Interviewer: We start from an antibody Fv against the hydrogenase maturation factor HypA from Thermodesulfobacteriota, numbered sequentially along each chain.

Target: MHEMSLVQNLFEQLRDLAKENRAEKIITVTMSIGPLAGVVVDSFQFGFDVLSAEEPLCSGAELKIEIPPVTFTCTDCGFAMESTEKSLDCCQKCGELFLISSGGDDLILKQVVME

Starting design: VH: EVQLQESGPSLVKPSQTLSLTCSVTGDSDTDDVQSWIRKFPGNKLEYMGYIMDDGFINYHPSLKSRISITRDTSKNQHYLQLSSVTTEDTATYYCANLARPYWGEGTLVTVSA VL: DIVLTQSPATLSVTPGDSVSLSCRASQSVGNKLHWYQQKSHESPRLLIKYAKDLESGIPSRFSGSGSGTDFTLSINSVETEDFGMYFCQQWVSTPLTFGGGTKLEIK

Backbone model:
Amino acid sequence: MHEMSLVQNLFEQLRDLAKENRAEKIITVTMSIGPLAGVVVDSFQFGFDVLSAEEPLCSGAELKIEIPPVTFTCTDCGFAMESTEKSLDCCQKCGELFLISSGGDDLILKQVVME
Amino acid sequence: EVQLQESGPSLVKPSQTLSLTCSVTGDSDTDDVQSWIRKFPGNKLEYMGYIMDDGFINYHPSLKSRISITRDTSKNQHYLQLSSVTTEDTATYYCANLARPYWGEGTLVTVSA
Amino acid sequence: DIVLTQSPATLSVTPGDSVSLSCRASQSVGNKLHWYQQKSHESPRLLIKYAKDLESGIPSRFSGSGSGTDFTLSINSVETEDFGMYFCQQWVSTPLTFGGGTKLEIK
């Protein structure tokens, strides 16, 4: 599972952060995962639960996932639209089918609460 | 629509190996993890183990010496083998994808002389 | 292993009653406590995940509360389709474990 490899990398970062801060336990992990990041959120969540059940540092840790919007810009009229979906059918102002997307491809560790 | 279906013998003799197959049909996005759970008489549920598409495996510690979970991705099938069974292994066996989740219909296996 | 103790073992009610089912963990599970329903001759169905988050497609009459060691599944105004078994399940640590279940039956 592609998402399991991503979660394994996340856990490496969590171990490093805990060591740097002399923390013994991860409480909350907040990730920003954009609609265009190529990540299935349910699989990422499952992978997190699997690895946290095996890792005392992360036992009981809560994963919070934020989904930042994608900006879609109409190629005809220039109207900008934001959505948390991977695509929009058409421009909401003029009906044009060709939209240019920007942003929304983040895969970022935003916050770690530890003790 | 994803469907999970267990198959295998409904009766197994003590000391034999119980072998079950889980077949996955429908949209294959759910083939990333496969778990086996059993329900004993008296409604007690027991997690047995799982296998992931990258080969990562976890087994319940009490079953570790007797259990094997494997997969054949070309057939969209996952397999449970439980060796050296006793009458205490009589249960309804389910395959499940706990990430979604999806559960199979379950198959009753009776271990009897 | 984390033991989940469910009470009562059986709860007999009339449709329209509101009920609460208890699950107590032998040690803290944080919010990693989930609730399943299983009707006769059916497979388990996830109702509540992470103690209180309603699964998509589950009626809003179901709700979950609690954290740590004490958890409650509430059904506001029981309907005839709600009768069956209810299990809590933890996955804060391996092995994953289930409670012994509460049977919700018609009075």

How does it sit?

Designer: Structures and binding changes alike are computed, not measured in the lab. Heavy-chain V33, Y50, M52 and A99 and light-chain W91 cover the target's helical F46 and V50. Light-chain K32 forms a salt bridge with target D49, and light-chain Y50 hydrogen-bonds to target Q45 and D49.

Interviewer: What about heavy-chain D53E, N58L and L98W with light-chain Y50W?

Designer: Predicted binding is weaker. The pose shifts, and heavy-chain positions 53 and 58 lose hydrogen bonds to target M1 and E54. The light-chain tryptophan packs broadly and keeps the bond to target D49, but not to Q45.

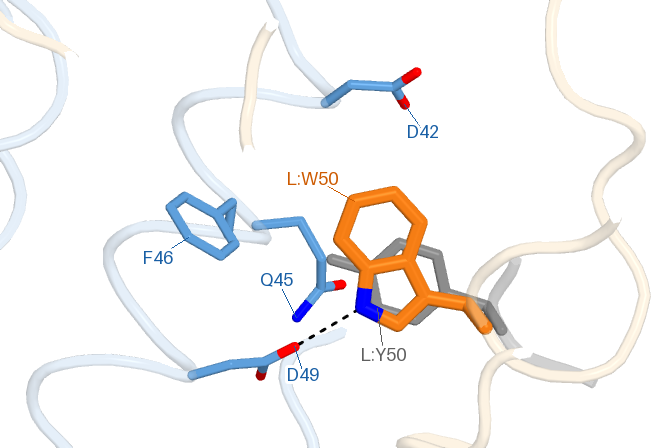
Light-chain Y50W near target D42, Q45, F46 and D49, with old side chain gray, new orange and target blue. These views use one predicted model apiece and draw its polar contacts as dashes; the text follows the consensus of the predictions, so the two can differ.

Interviewer: And heavy-chain D32S and A99S with light-chain W91D?

Designer: That ranks far worse than the start, with no reliable pose. Light-chain W91 covers target F46 and V50; aspartate there may bring unwelcome charge near target D49.

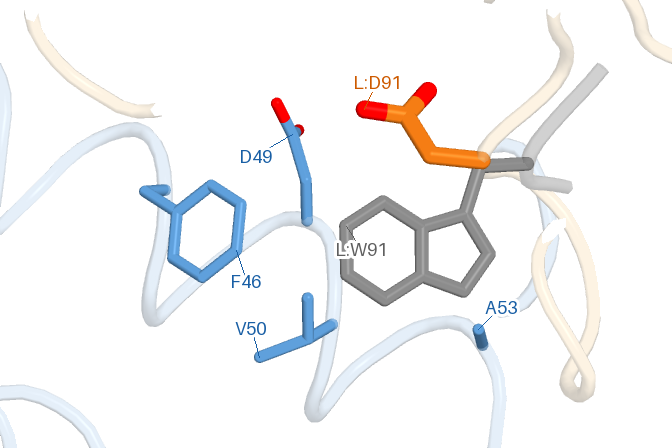
Light-chain W91D beside target F46, D49, V50 and A53.

Interviewer: Heavy-chain D32R, D54N and R100E, plus light-chain S93D?

Designer: The predicted effect is strongly negative, and placement becomes uncertain. Arginine may disrupt heavy-chain D32's hydrogen bond to target S43, while the new heavy-chain glutamate could repel target D42.

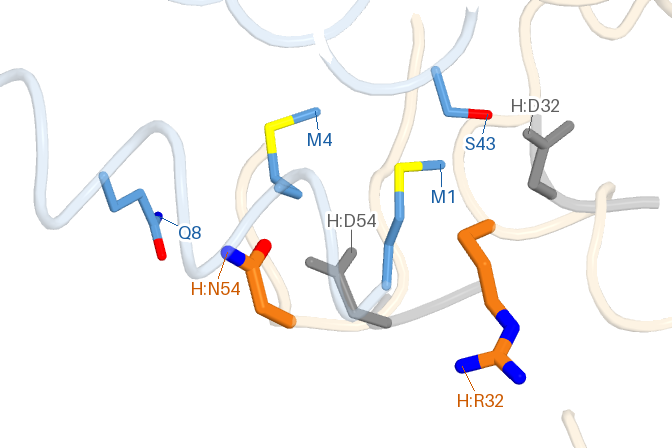
Heavy-chain D32R and D54N with target M1, M4, Q8 and S43.

Interviewer: What follows from heavy-chain Y50F, D53A and R100W with light-chain Y50Q?

Designer: It underperforms badly in silico, without a dependable pose. Alanine cannot make heavy-chain D53's side-chain bonds, and glutamine lacks the light-chain ring resting on target Q45 and D49. Either could matter.

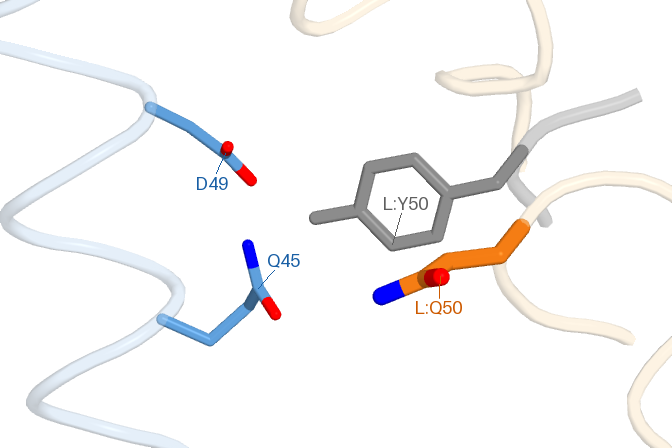
Light-chain Y50Q facing target Q45 and D49.

Interviewer: How about heavy-chain A99W with light-chain K32H and T94V?

Designer: This step ranks worse. The tryptophan adds packing on target V50, but histidine, shorter than lysine and mostly neutral, loses the salt bridge to target D49, a plausible cost.

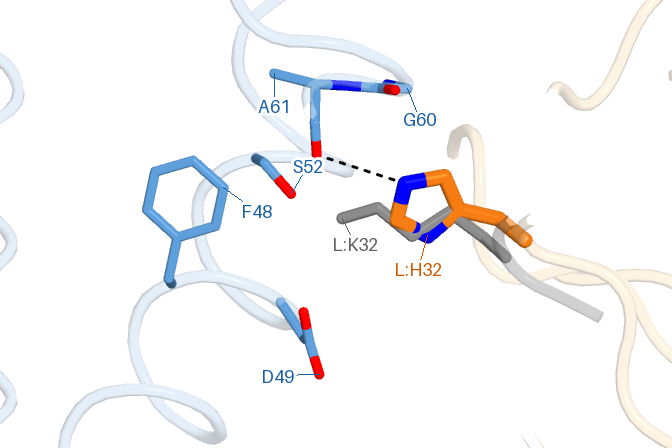
Light-chain K32H among target F48, D49, S52, G60 and A61.

Interviewer: Heavy-chain R100S with light-chain K32L, S93F and T94H?

Designer: Predicted binding is much weaker, and no trustworthy pose emerges. Leucine cannot pair with target D49, again suggesting that the lysine's charge matters, though the substitutions are inseparable.

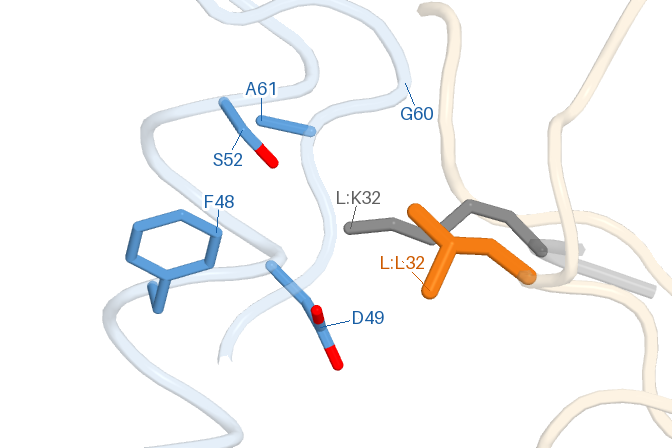
Light-chain K32L, overlaid on the earlier pose, near target D49, S52 and A61.

Interviewer: And heavy-chain Y50E with light-chain Y50R and S93D?

Designer: It ranks far worse, with the placement unresolved. Rings that pack on target V50, Q45 and D49 give way to flexible, charged side chains. Glutamate seems especially ill suited to the nonpolar V50.

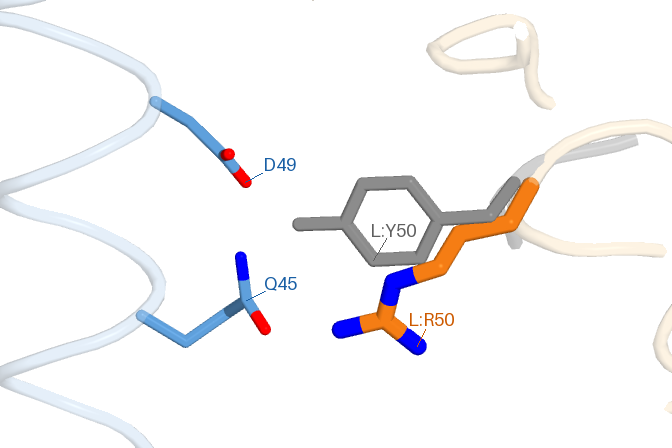
Light-chain Y50R beside target Q45 and D49.

Interviewer: What about heavy-chain M52I and F56Y with light-chain W91N and V92G?

Designer: This outperforms the start in silico and becomes the running best. Heavy-chain F56 only grazes target V50, whereas tyrosine packs on target M4, V50 and L51 and hydrogen-bonds to E54. That may outweigh the lost contacts with target M1 and the light-chain tryptophan's packing, although no substitution is isolated.

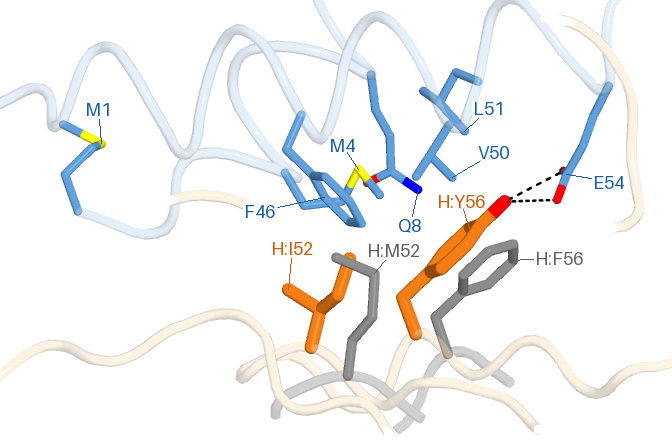
Heavy-chain F56Y and M52I with target M1, M4, F46, V50, L51 and E54.

Interviewer: From there, heavy-chain Y50N and Y56N with light-chain G92Q and T94I?

Designer: The predicted effect is sharply negative, leaving no credible pose. Both tyrosines cover target V50, and small, polar asparagines probably leave that patch exposed.

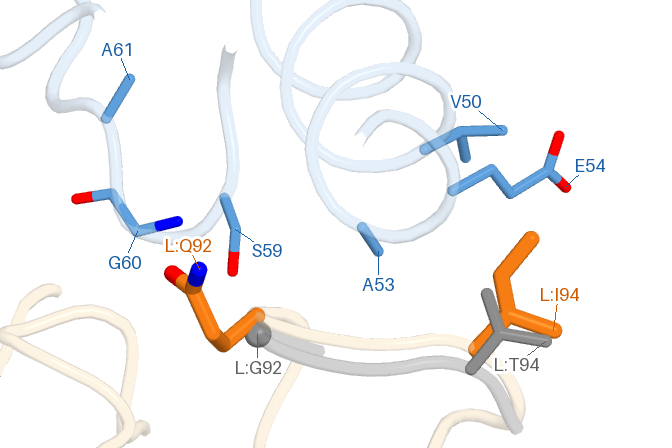
Light-chain T94I and G92Q, overlaid on the earlier pose, near target A53, E54 and S59.

Interviewer: Heavy-chain D53Q and L98M, plus light-chain T94K?

Designer: It ranks worse than the running best. The heavy-chain replacements keep their packing on target H2 and F46, and the lysine gains a salt bridge to target E54. However, heavy-chain N58 loses its bond to that glutamate, perhaps through competition, and heavy-chain Y56 leaves target V50.

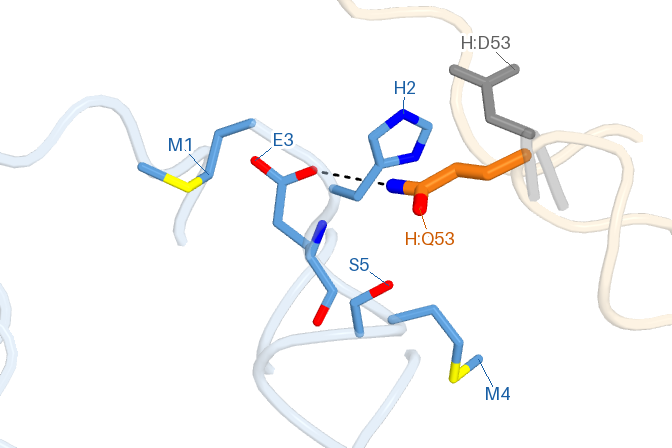
Heavy-chain D53Q beside target M1 through S5.

Interviewer: And heavy-chain Q34A and D54E with light-chain T94S?

Designer: Predicted binding is stronger, so this is the new running best. Neither heavy-chain position holds the target before or after, and the light-chain one only brushes it. Elsewhere, heavy-chain Y50 gains packing on target F46, and heavy-chain R100 a salt bridge to target D42. The benefit may be indirect; the substituted residues' contacts don't explain it.

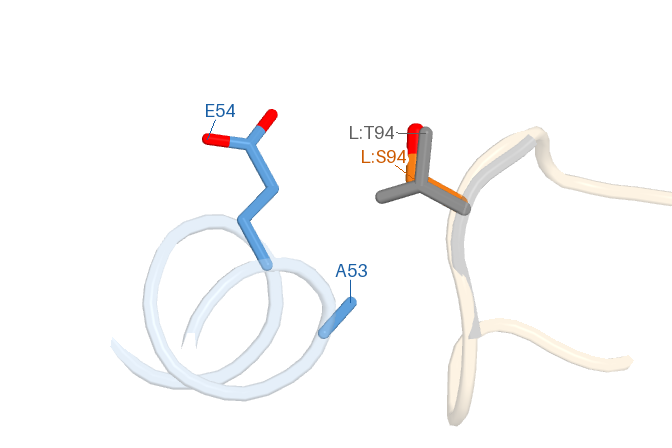
Light-chain T94S near target A53 and E54.

Interviewer: What about heavy-chain T30V and Y56L with light-chain N31Y and G92Y?

Designer: That underperforms by a wide margin in silico, with no convincing pose. Leucine lacks heavy-chain Y56's ring and its hydroxyl for target E54, and the new light-chain tyrosines might crowd the interface's edge.

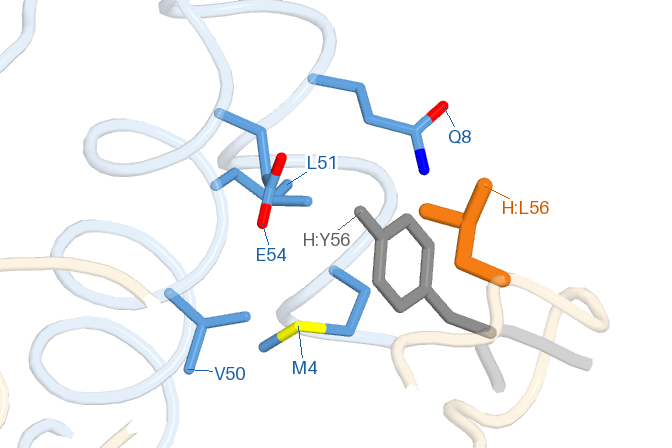
Heavy-chain Y56L among target M4, Q8, V50, L51 and E54.

Interviewer: Heavy-chain R100S with light-chain K52S and S93G?

Designer: The predicted effect is about neutral, and the running best stays. The salt bridge to target D42 disappears, while heavy-chain A99 packs there instead, so that bridge looks dispensable. Heavy-chain Y56 also loses its hold on target V50 and E54 without an evident net cost.

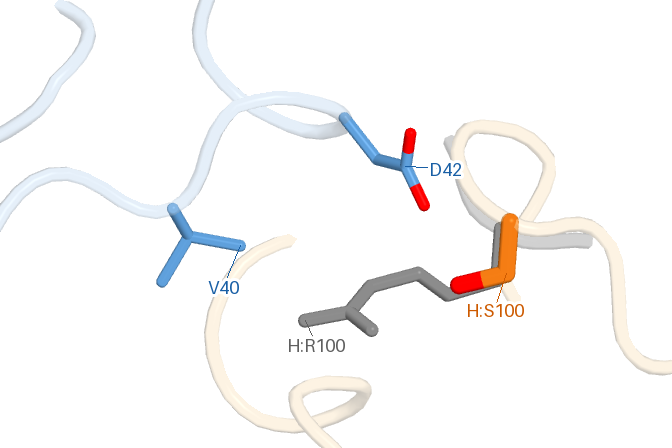
Heavy-chain R100S near target V40 and D42.

Interviewer: How does heavy-chain L98N with light-chain Y50F and G92A fare?

Designer: Predicted binding is far weaker. Phenylalanine still packs on target Q45 and D49 but, lacking the hydroxyl, bonds to neither. Asparagine still meets target F46, though a polar amide probably suits that ring less than leucine does. Heavy-chain Y50 also loses its packing there.

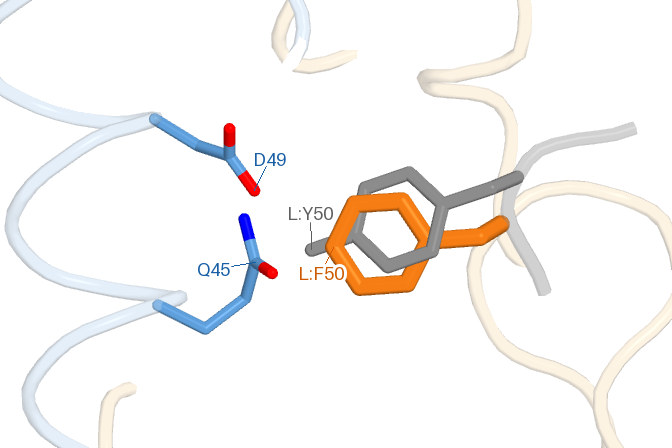
Light-chain Y50F facing target Q45 and D49.

Interviewer: And heavy-chain Y56F and L98F with light-chain N91Y and S94I?

Designer: It ranks worse. Heavy-chain F56 packs on target M4 and Q8, giving up V50, L51 and the bond to E54, which heavy-chain N58 also loses. Having the other new rings on target F46 apparently doesn't compensate.

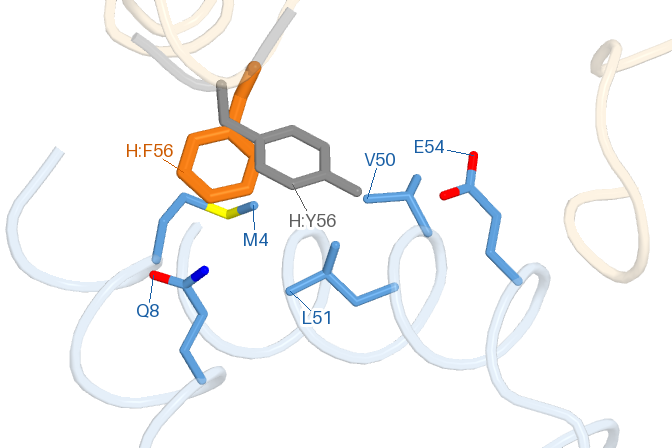
Heavy-chain Y56F with target M4, Q8, V50, L51 and E54.

Interviewer: Heavy-chain V33I and D53N with light-chain Y50I and S94D?

Designer: The predicted effect is heavily negative. Heavy-chain position 33 trades target F46 for M4, and position 53 bonds to target S5 instead of the M4 backbone. The light-chain isoleucine loses the bonds to target Q45 and D49, and the aspartate sits near the like charge of target E54.

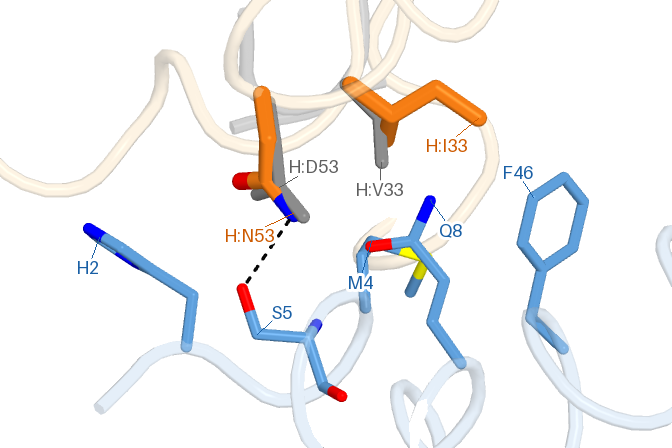
Heavy-chain D53N and V33I, with the old binder overlaid on the new pose, near target H2, M4, S5 and F46.

Interviewer: Which design is best overall?

Designer: The one carrying heavy-chain Q34A, M52I, D54E and F56Y with light-chain W91N, V92G and T94S. It ranks far better than the start, with a moderately confident predicted interface.

Final design: VH: EVQLQESGPSLVKPSQTLSLTCSVTGDSDTDDVASWIRKFPGNKLEYMGYIIDEGYINYHPSLKSRISITRDTSKNQHYLQLSSVTTEDTATYYCANLARPYWGEGTLVTVSA VL: DIVLTQSPATLSVTPGDSVSLSCRASQSVGNKLHWYQQKSHESPRLLIKYAKDLESGIPSRFSGSGSGTDFTLSINSVETEDFGMYFCQQNGSSPLTFGGGTKLEIK

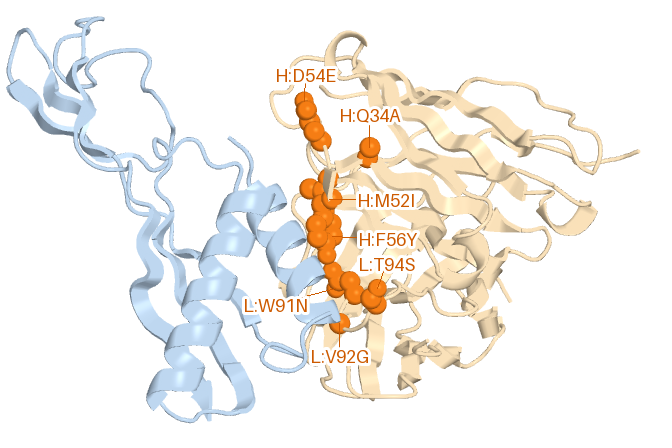
The final complex, target pale blue and binder pale orange, with changed side chains as orange spheres.

Interviewer: What does this target want from a binder?

Designer: The predictions favor nonpolar cover for target M4, F46, V50 and L51, supplied by heavy-chain V33, Y50, I52, Y56, L98 and A99. Around it they favor polar partners: heavy-chain Y56 and N58 for target E54, heavy-chain D32 for target S43, and for target D49 a positive light-chain K32 and the hydroxyl of light-chain Y50, which also reaches Q45. Every variant replacing either light-chain residue ranks worse, while heavy-chain R100 and light-chain W91 appear replaceable.

They disfavor stripping the interface tyrosines of rings or hydroxyls, making the nonpolar cover polar, and adding acids beside target D42, D49 or E54. Because substitutions always come in groups, these remain inferences.